# Reading a Binder Interface, One Replacement at a Time

A lone phenylalanine sits among a crowd of arginines: that is the most distinctive feature of this site on a recombinase family protein from Nocardia. The binder is a minibinder of 81 residues, and it has to cover the phenylalanine while coping with all that positive charge.

Structures and outcomes here are all computed; no experiment has tested any of these effects. Each variant starts from the best design so far, called the baseline.

Target sequence: MRRRPAAVGYLRRDVSGARQQWDEVLIRSLAQRFGYDLSKTVVFGAETEDTVGRLMNVARRLGTDAVIVPSAAHFDGDVPGELVQVCDVITVAPEYTYARRPSSPFADEVQGPRPA

Starting binder sequence: MEEEIRSLERAIRAIEERMEEKGEEYISARDFYELMKPYLPGLSPELVETIKKIASGNGLIALRAFRYRLWERLEELRRRR

Backbone model:
Amino acid sequence: MRRRPAAVGYLRRDVSGARQQWDEVLIRSLAQRFGYDLSKTVVFGAETEDTVGRLMNVARRLGTDAVIVPSAAHFDGDVPGELVQVCDVITVAPEYTYARRPSSPFADEVQGPRPA
Amino acid sequence: MEEEIRSLERAIRAIEERMEEKGEEYISARDFYELMKPYLPGLSPELVETIKKIASGNGLIALRAFRYRLWERLEELRRRR
Repeated sequence: MRRRPAAVGYLRRDVSGARQQWDEVLIRSLAQRFGYDLSKTVVFGAETEDTVGRLMNVARRLGTDAVIVPSAAHFDGDVPGELVQVCDVITVAPEYTYARRPSSPFADEVQGPRPA
Repeated sequence: MEEEIRSLERAIRAIEERMEEKGEEYISARDFYELMKPYLPGLSPELVETIKKIASGNGLIALRAFRYRLWERLEELRRRR
């Protein structure tokens, strides 16, 4: 393995409300526990249009392996399938992973060596 | 310290074997606990708590990411030798 898996945090400030700083801490804590390099947390407001599309563009640009969110409420209760096609989506509460690729073929020695 | 290093090396190898032999990128929380359970006695209390917290969830864990988490601890210990 050559590169640490990358994560981007996501939240809506209008959904987090007074808990926003706590939600940001929870995102960082999950990333650390699960082994992700958390590059940043994207915060949108209620007025932001096309939040899912913007988040997908950020994830693609940064080469993101997982988006970490406090809960599905930040997607109005439904984690978008189109986002999951780009990267994993992990909720903090409840802790749950919406996996992009439930399986992959093993034929490549790229995985064989440890992190070097 | 040597026991912890050995346990980490074995846990990492177990993850790598699961990924290679079964072609799995993800593991259920239940299967994750069973995979890590043999190595818990030799791991630090902090890492044991982390593993148990992950295992108490209901979702999938990305094996590549958690392998890196274990590798970080292993490299930290190797630097202290």

The phenylalanine is the target's Phe34, with Arg33 beside it. Arg2, Arg3 and Arg4 lie near the start of the chain, Arg100 and Arg101 near the far edge of the site. The binder meets them mainly with helix 3, strand 2 and helix 4.

## 1. A65I

Binder residue Ala65, on helix 4, rests against the target's Pro5, Gly35 and Tyr36. What does a larger nonpolar side chain do there?

The calculation strongly disfavors A65I, and the baseline stays as it is. The model no longer places the binder reliably, so there are no new contacts to read. Isoleucine is bulkier than alanine, and the space may be too tight for it.

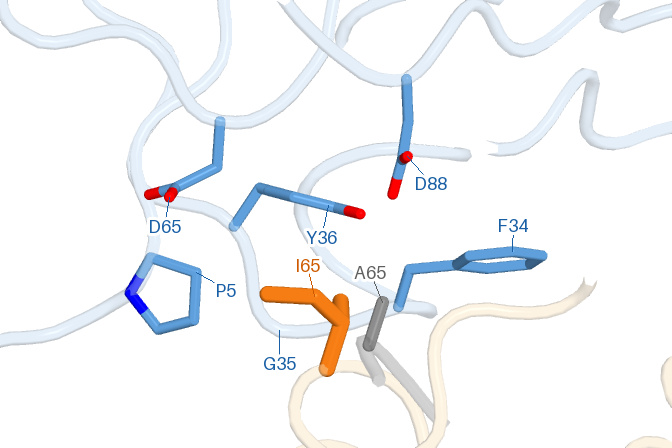
A65I, with the old side chain in gray, the new one in orange and target residues Pro5, Phe34, Gly35, Tyr36, Asp65 and Asp88 in blue. The close-ups each come from a single predicted structure, whose polar contacts are dashed; the description keeps to bonds found in a majority of the models.

## 2. E21R and A65L

Would leucine suit the same spot? This variant pairs A65L with E21R on helix 1, where Glu21 has no steady contact with the target. Ala65 still touches Pro5, Gly35 and Tyr36.

Predicted affinity is far lower, and the baseline is unchanged. Again the modelled placement cannot be trusted. Leucine's bulk may be a problem, but with two replacements made together, neither can be blamed alone.

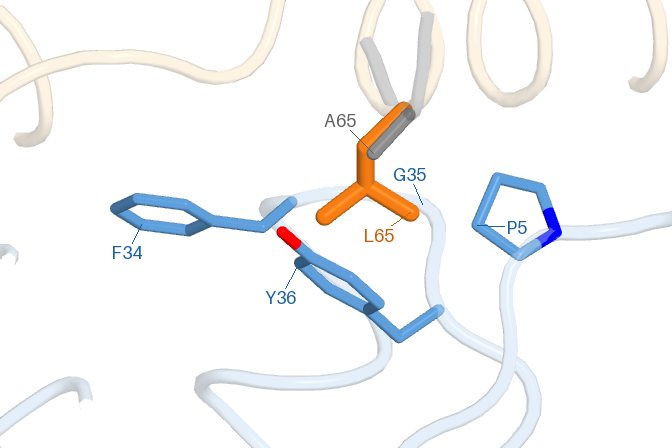
A65L laid onto the earlier design's pose, with target residues Pro5, Phe34, Gly35 and Tyr36.

## 3. T50D

Thr50, on the binder's helix 3, lies against the target's Arg33. What changes if this small polar residue becomes an acid?

T50D scores above the baseline and is carried forward. Asp50 still lies against Arg33, and no separate salt bridge is listed. The likely gain is one of charge: a negative side chain now sits near a positive one.

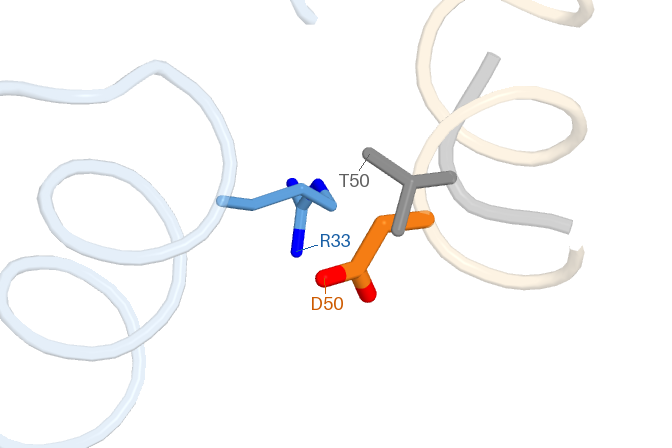
T50D beside target residue Arg33.

## 4. F66E

On helix 4, Phe66 forms a backbone-to-backbone hydrogen bond with the target's Phe34. If the backbone makes the contact, does the side chain matter? F66E puts an acid there.

It seems to matter a great deal: the variant is expected to be a much weaker binder, and the baseline holds. No dependable pose remains. The listed contact does not explain why, though glutamate's charge is a drastic exchange for a large nonpolar ring.

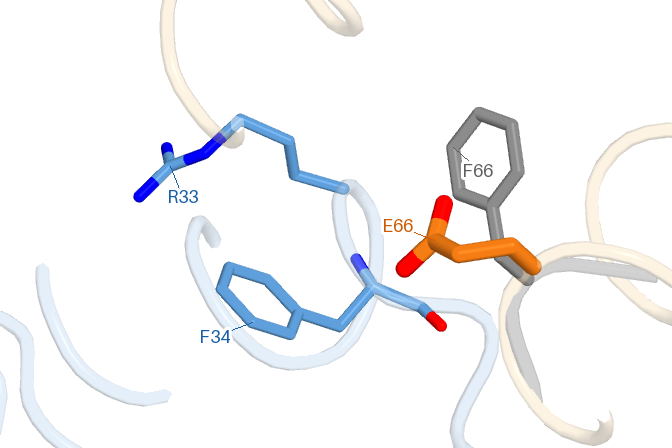
F66E laid onto the earlier design's pose, with target residues Arg33 and Phe34.

## 5. I61V and Y68K

Ile61, on strand 2, covers the target's Phe34, while Tyr68, on helix 4, touches Met1, Arg4 and Pro5. What follows from trimming the first to valine and turning the second into lysine?

The pair scores far below the baseline, which is kept. The predicted complex loses its clear arrangement. Lysine brings positive charge towards Arg4, a plausible source of repulsion, but the pairing leaves the effect of I61V unknown.

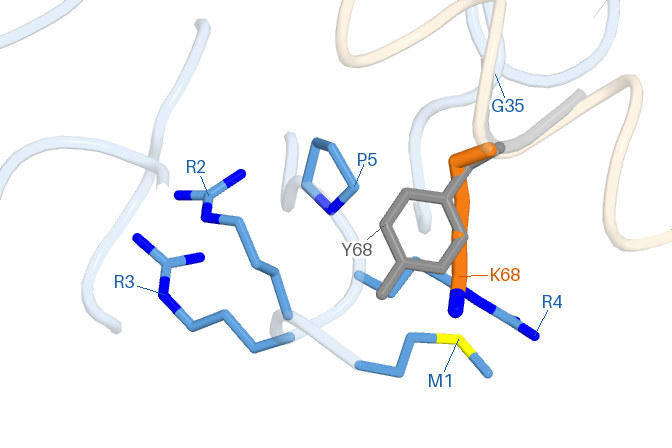
Y68K laid onto the earlier design's pose, with target residues Met1, Arg2, Arg3, Arg4, Pro5 and Gly35.

## 6. A65F

Back at Ala65, which in the current baseline touches the target's Pro5 and Tyr36: could an aromatic ring make more of those neighbors?

A65F is strongly disfavored by the calculation, so alanine remains. The binder's position becomes uncertain in the model. Phenylalanine is much larger than alanine, and lack of room is again the simplest guess.

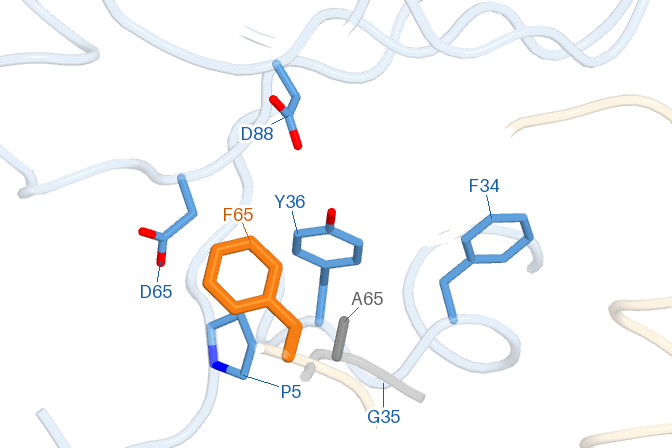
A65F near target residues Pro5, Phe34, Gly35, Tyr36, Asp65 and Asp88.

## 7. K53E and Y68K

Lys53, on helix 3, lies against the target's Arg33, like charge beside like. Does reversing its charge help when Tyr68, resting on Met1, Arg4 and Pro5, becomes lysine at the same time?

Predicted affinity falls far below the baseline's, and neither replacement is kept. With no trustworthy pose, the contacts cannot say which one is responsible. K53E looks sensible beside Arg33, whereas Y68K adds positive charge near Arg4, so the lysine is the likelier suspect, though not a proven one.

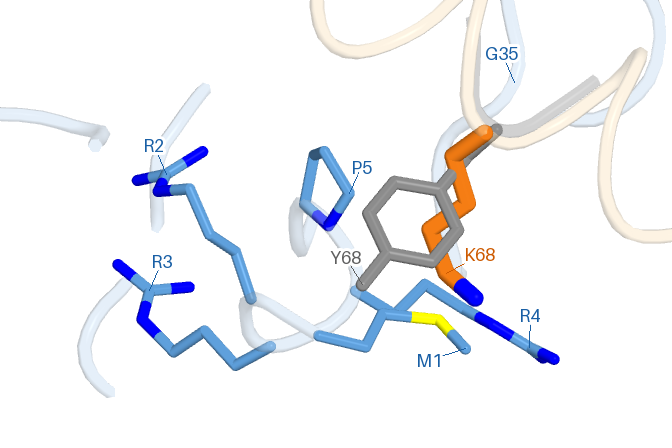
Y68K laid onto the earlier design's pose, with target residues Met1, Arg2, Arg3, Arg4, Pro5 and Gly35.

## 8. N58G

Asn58 sits in a binder loop, making only marginal contact with the target's Glu95 and Tyr96. What if its side chain is removed altogether?

The calculation favors N58G, and Gly58 joins the baseline. The loop now forms a backbone-to-backbone hydrogen bond with Glu95. Glycine is the most flexible residue, which may let the loop settle into this contact.

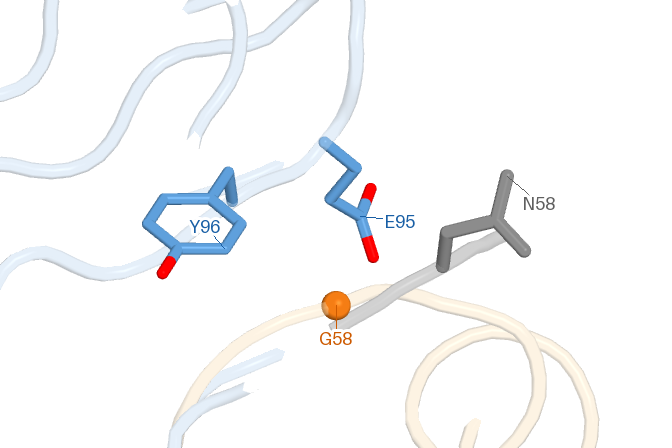
N58G near target residues Glu95 and Tyr96.

## 9. D50Y

Asp50, now part of the baseline, lies against the target's Arg33. Could a tyrosine, large and aromatic, cover that arginine instead?

D50Y is expected to be a far weaker binder, and Asp50 stays. The model finds no arrangement it can support. The replacement gives up the negative charge near Arg33 and adds considerable bulk; either could contribute.

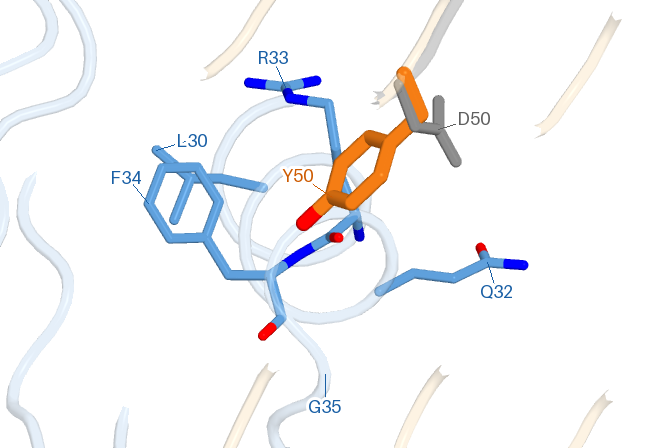
D50Y laid onto the earlier design's pose, with target residues Leu30, Gln32, Arg33, Phe34 and Gly35.

## 10. Y26F

Tyr26, on the binder's strand 1, hydrogen-bonds to the target's Asp88 and also touches Ala99 and Arg101. How much rests on its hydroxyl group? Y26F removes just that.

The variant scores below the baseline, which keeps its tyrosine. Phe26 still touches Asp88 and Ala99, but the hydrogen bond and the contact with Arg101 are gone. Losing a polar partner for Asp88 is the probable cost.

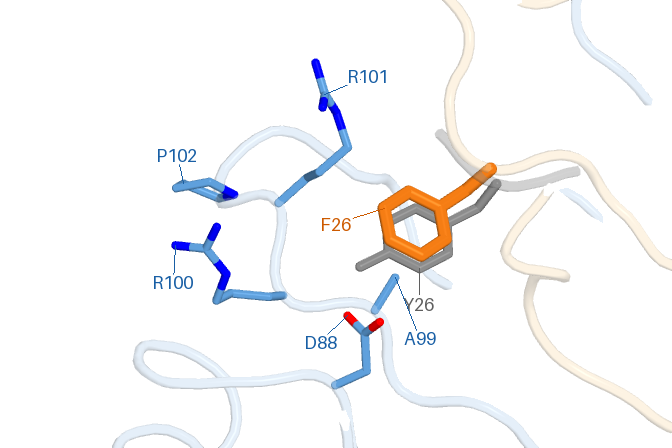
Y26F near target residues Asp88, Ala99, Arg100, Arg101 and Pro102.

## 11. Y26N and F66M

Can a smaller polar residue replace Tyr26, with its hydrogen bond to Asp88 and its contacts with Ala99 and Arg101? Y26N is paired here with F66M, at the position whose backbone bonds to the target's Phe34.

Predicted affinity is far lower, and the baseline stands. Asn26 reaches only Ala99. Met66 lies against Phe34 but loses the backbone hydrogen bond, while Leu60 gains one with Thr97. The losses probably outweigh that gain, though their separate shares are unknown.

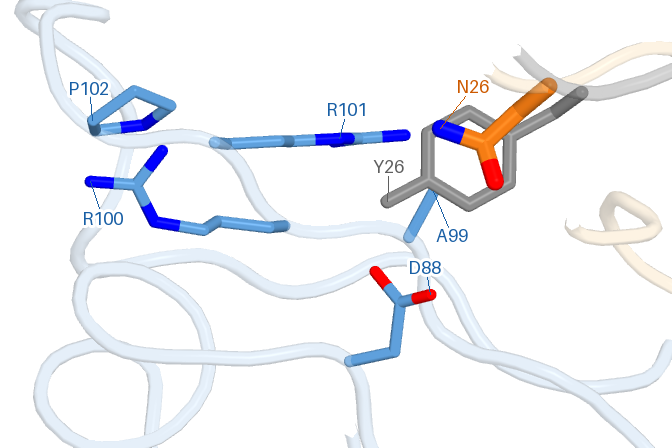
Y26N near target residues Asp88, Ala99, Arg100, Arg101 and Pro102.

## 12. G58M

Gly58 holds the target's Glu95 through a backbone-to-backbone hydrogen bond. Does the loop accept a long, nonpolar side chain?

G58M is disfavored by the calculation, so glycine is retained. Yet Met58 keeps the bond to Glu95, and Arg64 even gains contact with Pro5. The contacts therefore do not explain the drop; reduced loop flexibility is one possibility.

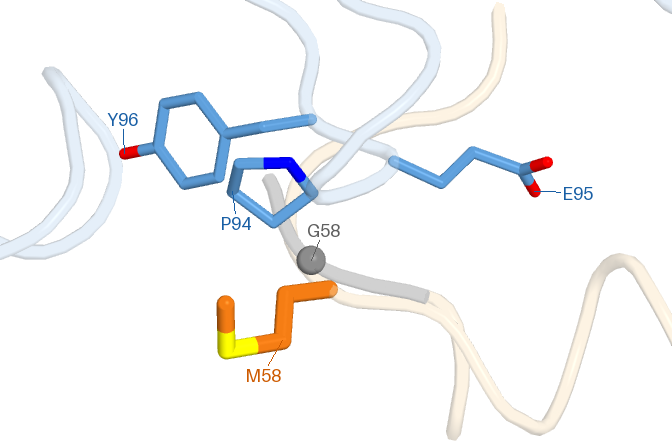
G58M near target residues Pro94, Glu95 and Tyr96.

## 13. E16D and A65P

What about proline at position 65, where alanine touches the target's Pro5 and Tyr36? A65P comes with E16D, a shortened acid on helix 1 with no steady target contact.

The pair scores far above the baseline, and both replacements are carried forward. Pro65 touches Pro5, Gly35 and Tyr36. Elsewhere, Leu60 gains a backbone-to-backbone hydrogen bond with Thr97, and Arg69's side chain bonds to the backbone of Arg33. Proline's compact, nonpolar ring may suit the spot, but E16D is not tested separately.

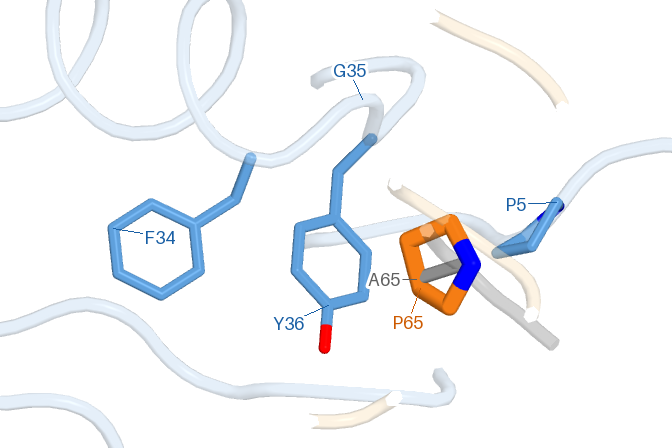
A65P near target residues Pro5, Phe34, Gly35 and Tyr36.

## 14. F66W

Phe66 still bonds, backbone to backbone, with the target's Phe34. Is any large aromatic residue good enough here, tryptophan included?

F66W is expected to be a much weaker binder, and Phe66 remains. Trp66 touches Phe34, as Ile61 now does, and Trp71 meets Met1. But the backbone bond at position 66 disappears, along with Gly58's bonds to Glu95 and Thr97 and Leu60's to Thr97. Arg64 also ends up near Arg2, like charge facing like. Tryptophan's extra size may shift the binder enough to break this network.

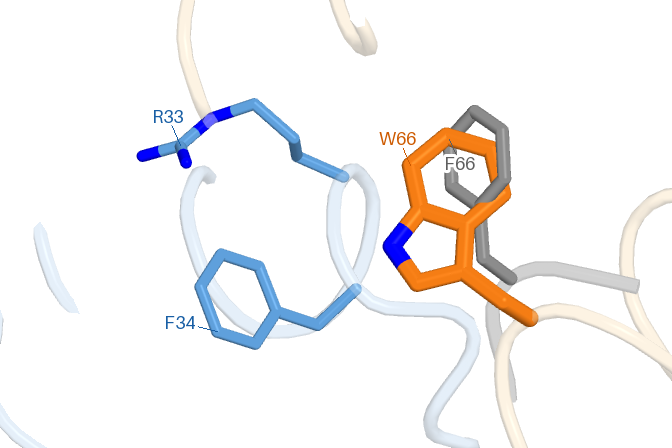
F66W near target residues Arg33 and Phe34.

## 15. K53Q

In the current baseline, Lys53 forms a salt bridge with the target's Glu95 while lying close to Arg33. What happens when glutamine removes the charge?

K53Q scores level with the baseline, and lysine is kept. Gln53 still touches Arg33 and hydrogen-bonds to Glu95. Losing the salt bridge may be offset by easing the like charges near Arg33.

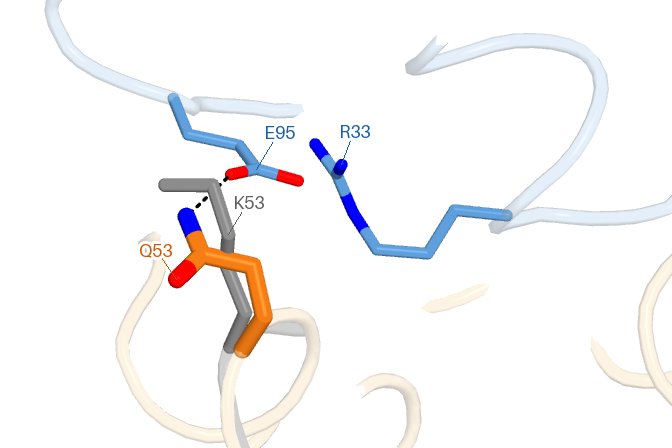
K53Q near target residues Arg33 and Glu95.

## 16. L60Q and A62N

Leu60, on strand 2, hydrogen-bonds to the target's Thr97 through its backbone and rests on Ala99. Ala62 comes only marginally near Tyr36 and Asp88. What if both become polar amides?

The calculation favors the pair, and both enter the baseline. Gln60 keeps a backbone-to-backbone bond with Thr97 and adds hydrogen bonds to Ser103, one of them to its backbone. Asn62 remains marginal, while Ile61 gains contact with Phe34 and Tyr68 with Met1. Glutamine's ability to bond with Ser103 is a likely benefit, though A62N may share in it.

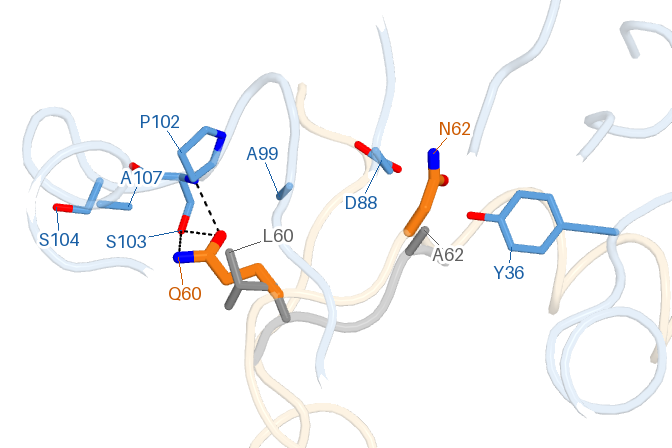
L60Q and A62N near target residues Tyr36, Asp88, Ala99, Pro102, Ser103, Ser104 and Ala107.

## 17. E72M

Glu72, on helix 4, forms a salt bridge with the target's Arg4. Can an uncharged side chain of similar length stand in?

Predicted affinity is essentially unchanged, and Glu72 stays. Met72 lies against Arg4 without the salt bridge. Arg67 and Tyr68 lose contact with Met1, and Tyr68 also leaves Arg3. Why these losses carry no visible cost is not clear from the contacts.

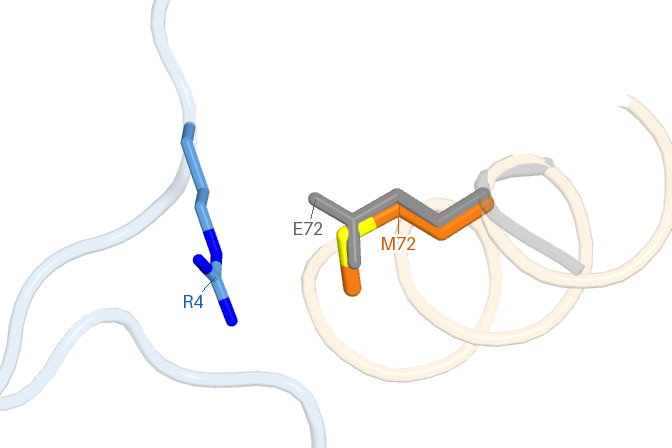
E72M beside target residue Arg4.

## The design that results

The overall best is the variant with L60Q and A62N, which also carries E16D, T50D, N58G and A65P. It scores far above the starting design, and its modelled interface is confident.

Final binder sequence: MEEEIRSLERAIRAIDERMEEKGEEYISARDFYELMKPYLPGLSPELVEDIKKIASGGGQINLRPFRYRLWERLEELRRRR

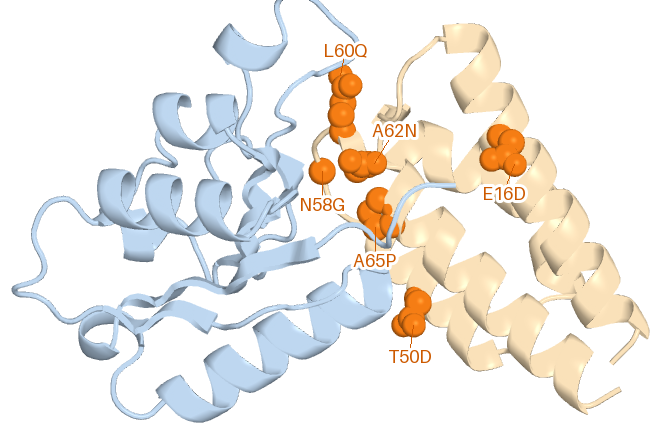
The whole final complex, with the target in pale blue, the binder in pale orange and the side chains that differ from the start as orange spheres.

## What this target wants from a binder

The predictions favor a nonpolar center. The binder's Ile54 and Ile61 cover the target's Phe34, and Phe66 bonds to it through the backbone. Position 66 looks demanding: glutamate and tryptophan both fare far worse, as does methionine, though only alongside Y26N.

Position 65, facing Pro5, Gly35 and Tyr36, favors something compact. Alanine is workable and proline appears better, with the caveat that it arrives with E16D. Isoleucine, phenylalanine and, in a pair, leucine are best avoided.

Around that center, charge and polarity should match the target. An acid at position 50 suits Arg33 better than threonine or tyrosine does. Tyrosine at 26 serves Asp88, and losing its hydroxyl costs predicted affinity. At 68, tyrosine is the safer choice near Arg4, since both pairs containing lysine do badly. Positions 53 and 72 are more forgiving: glutamine and methionine, respectively, score about level with the original residues.

Along the strand edge, the predictions favor glycine at 58, ahead of asparagine and methionine, for the backbone contacts with Glu95 and Thr97. Glutamine at 60 is promising because it reaches Ser103, although its benefit is not separated from that of A62N.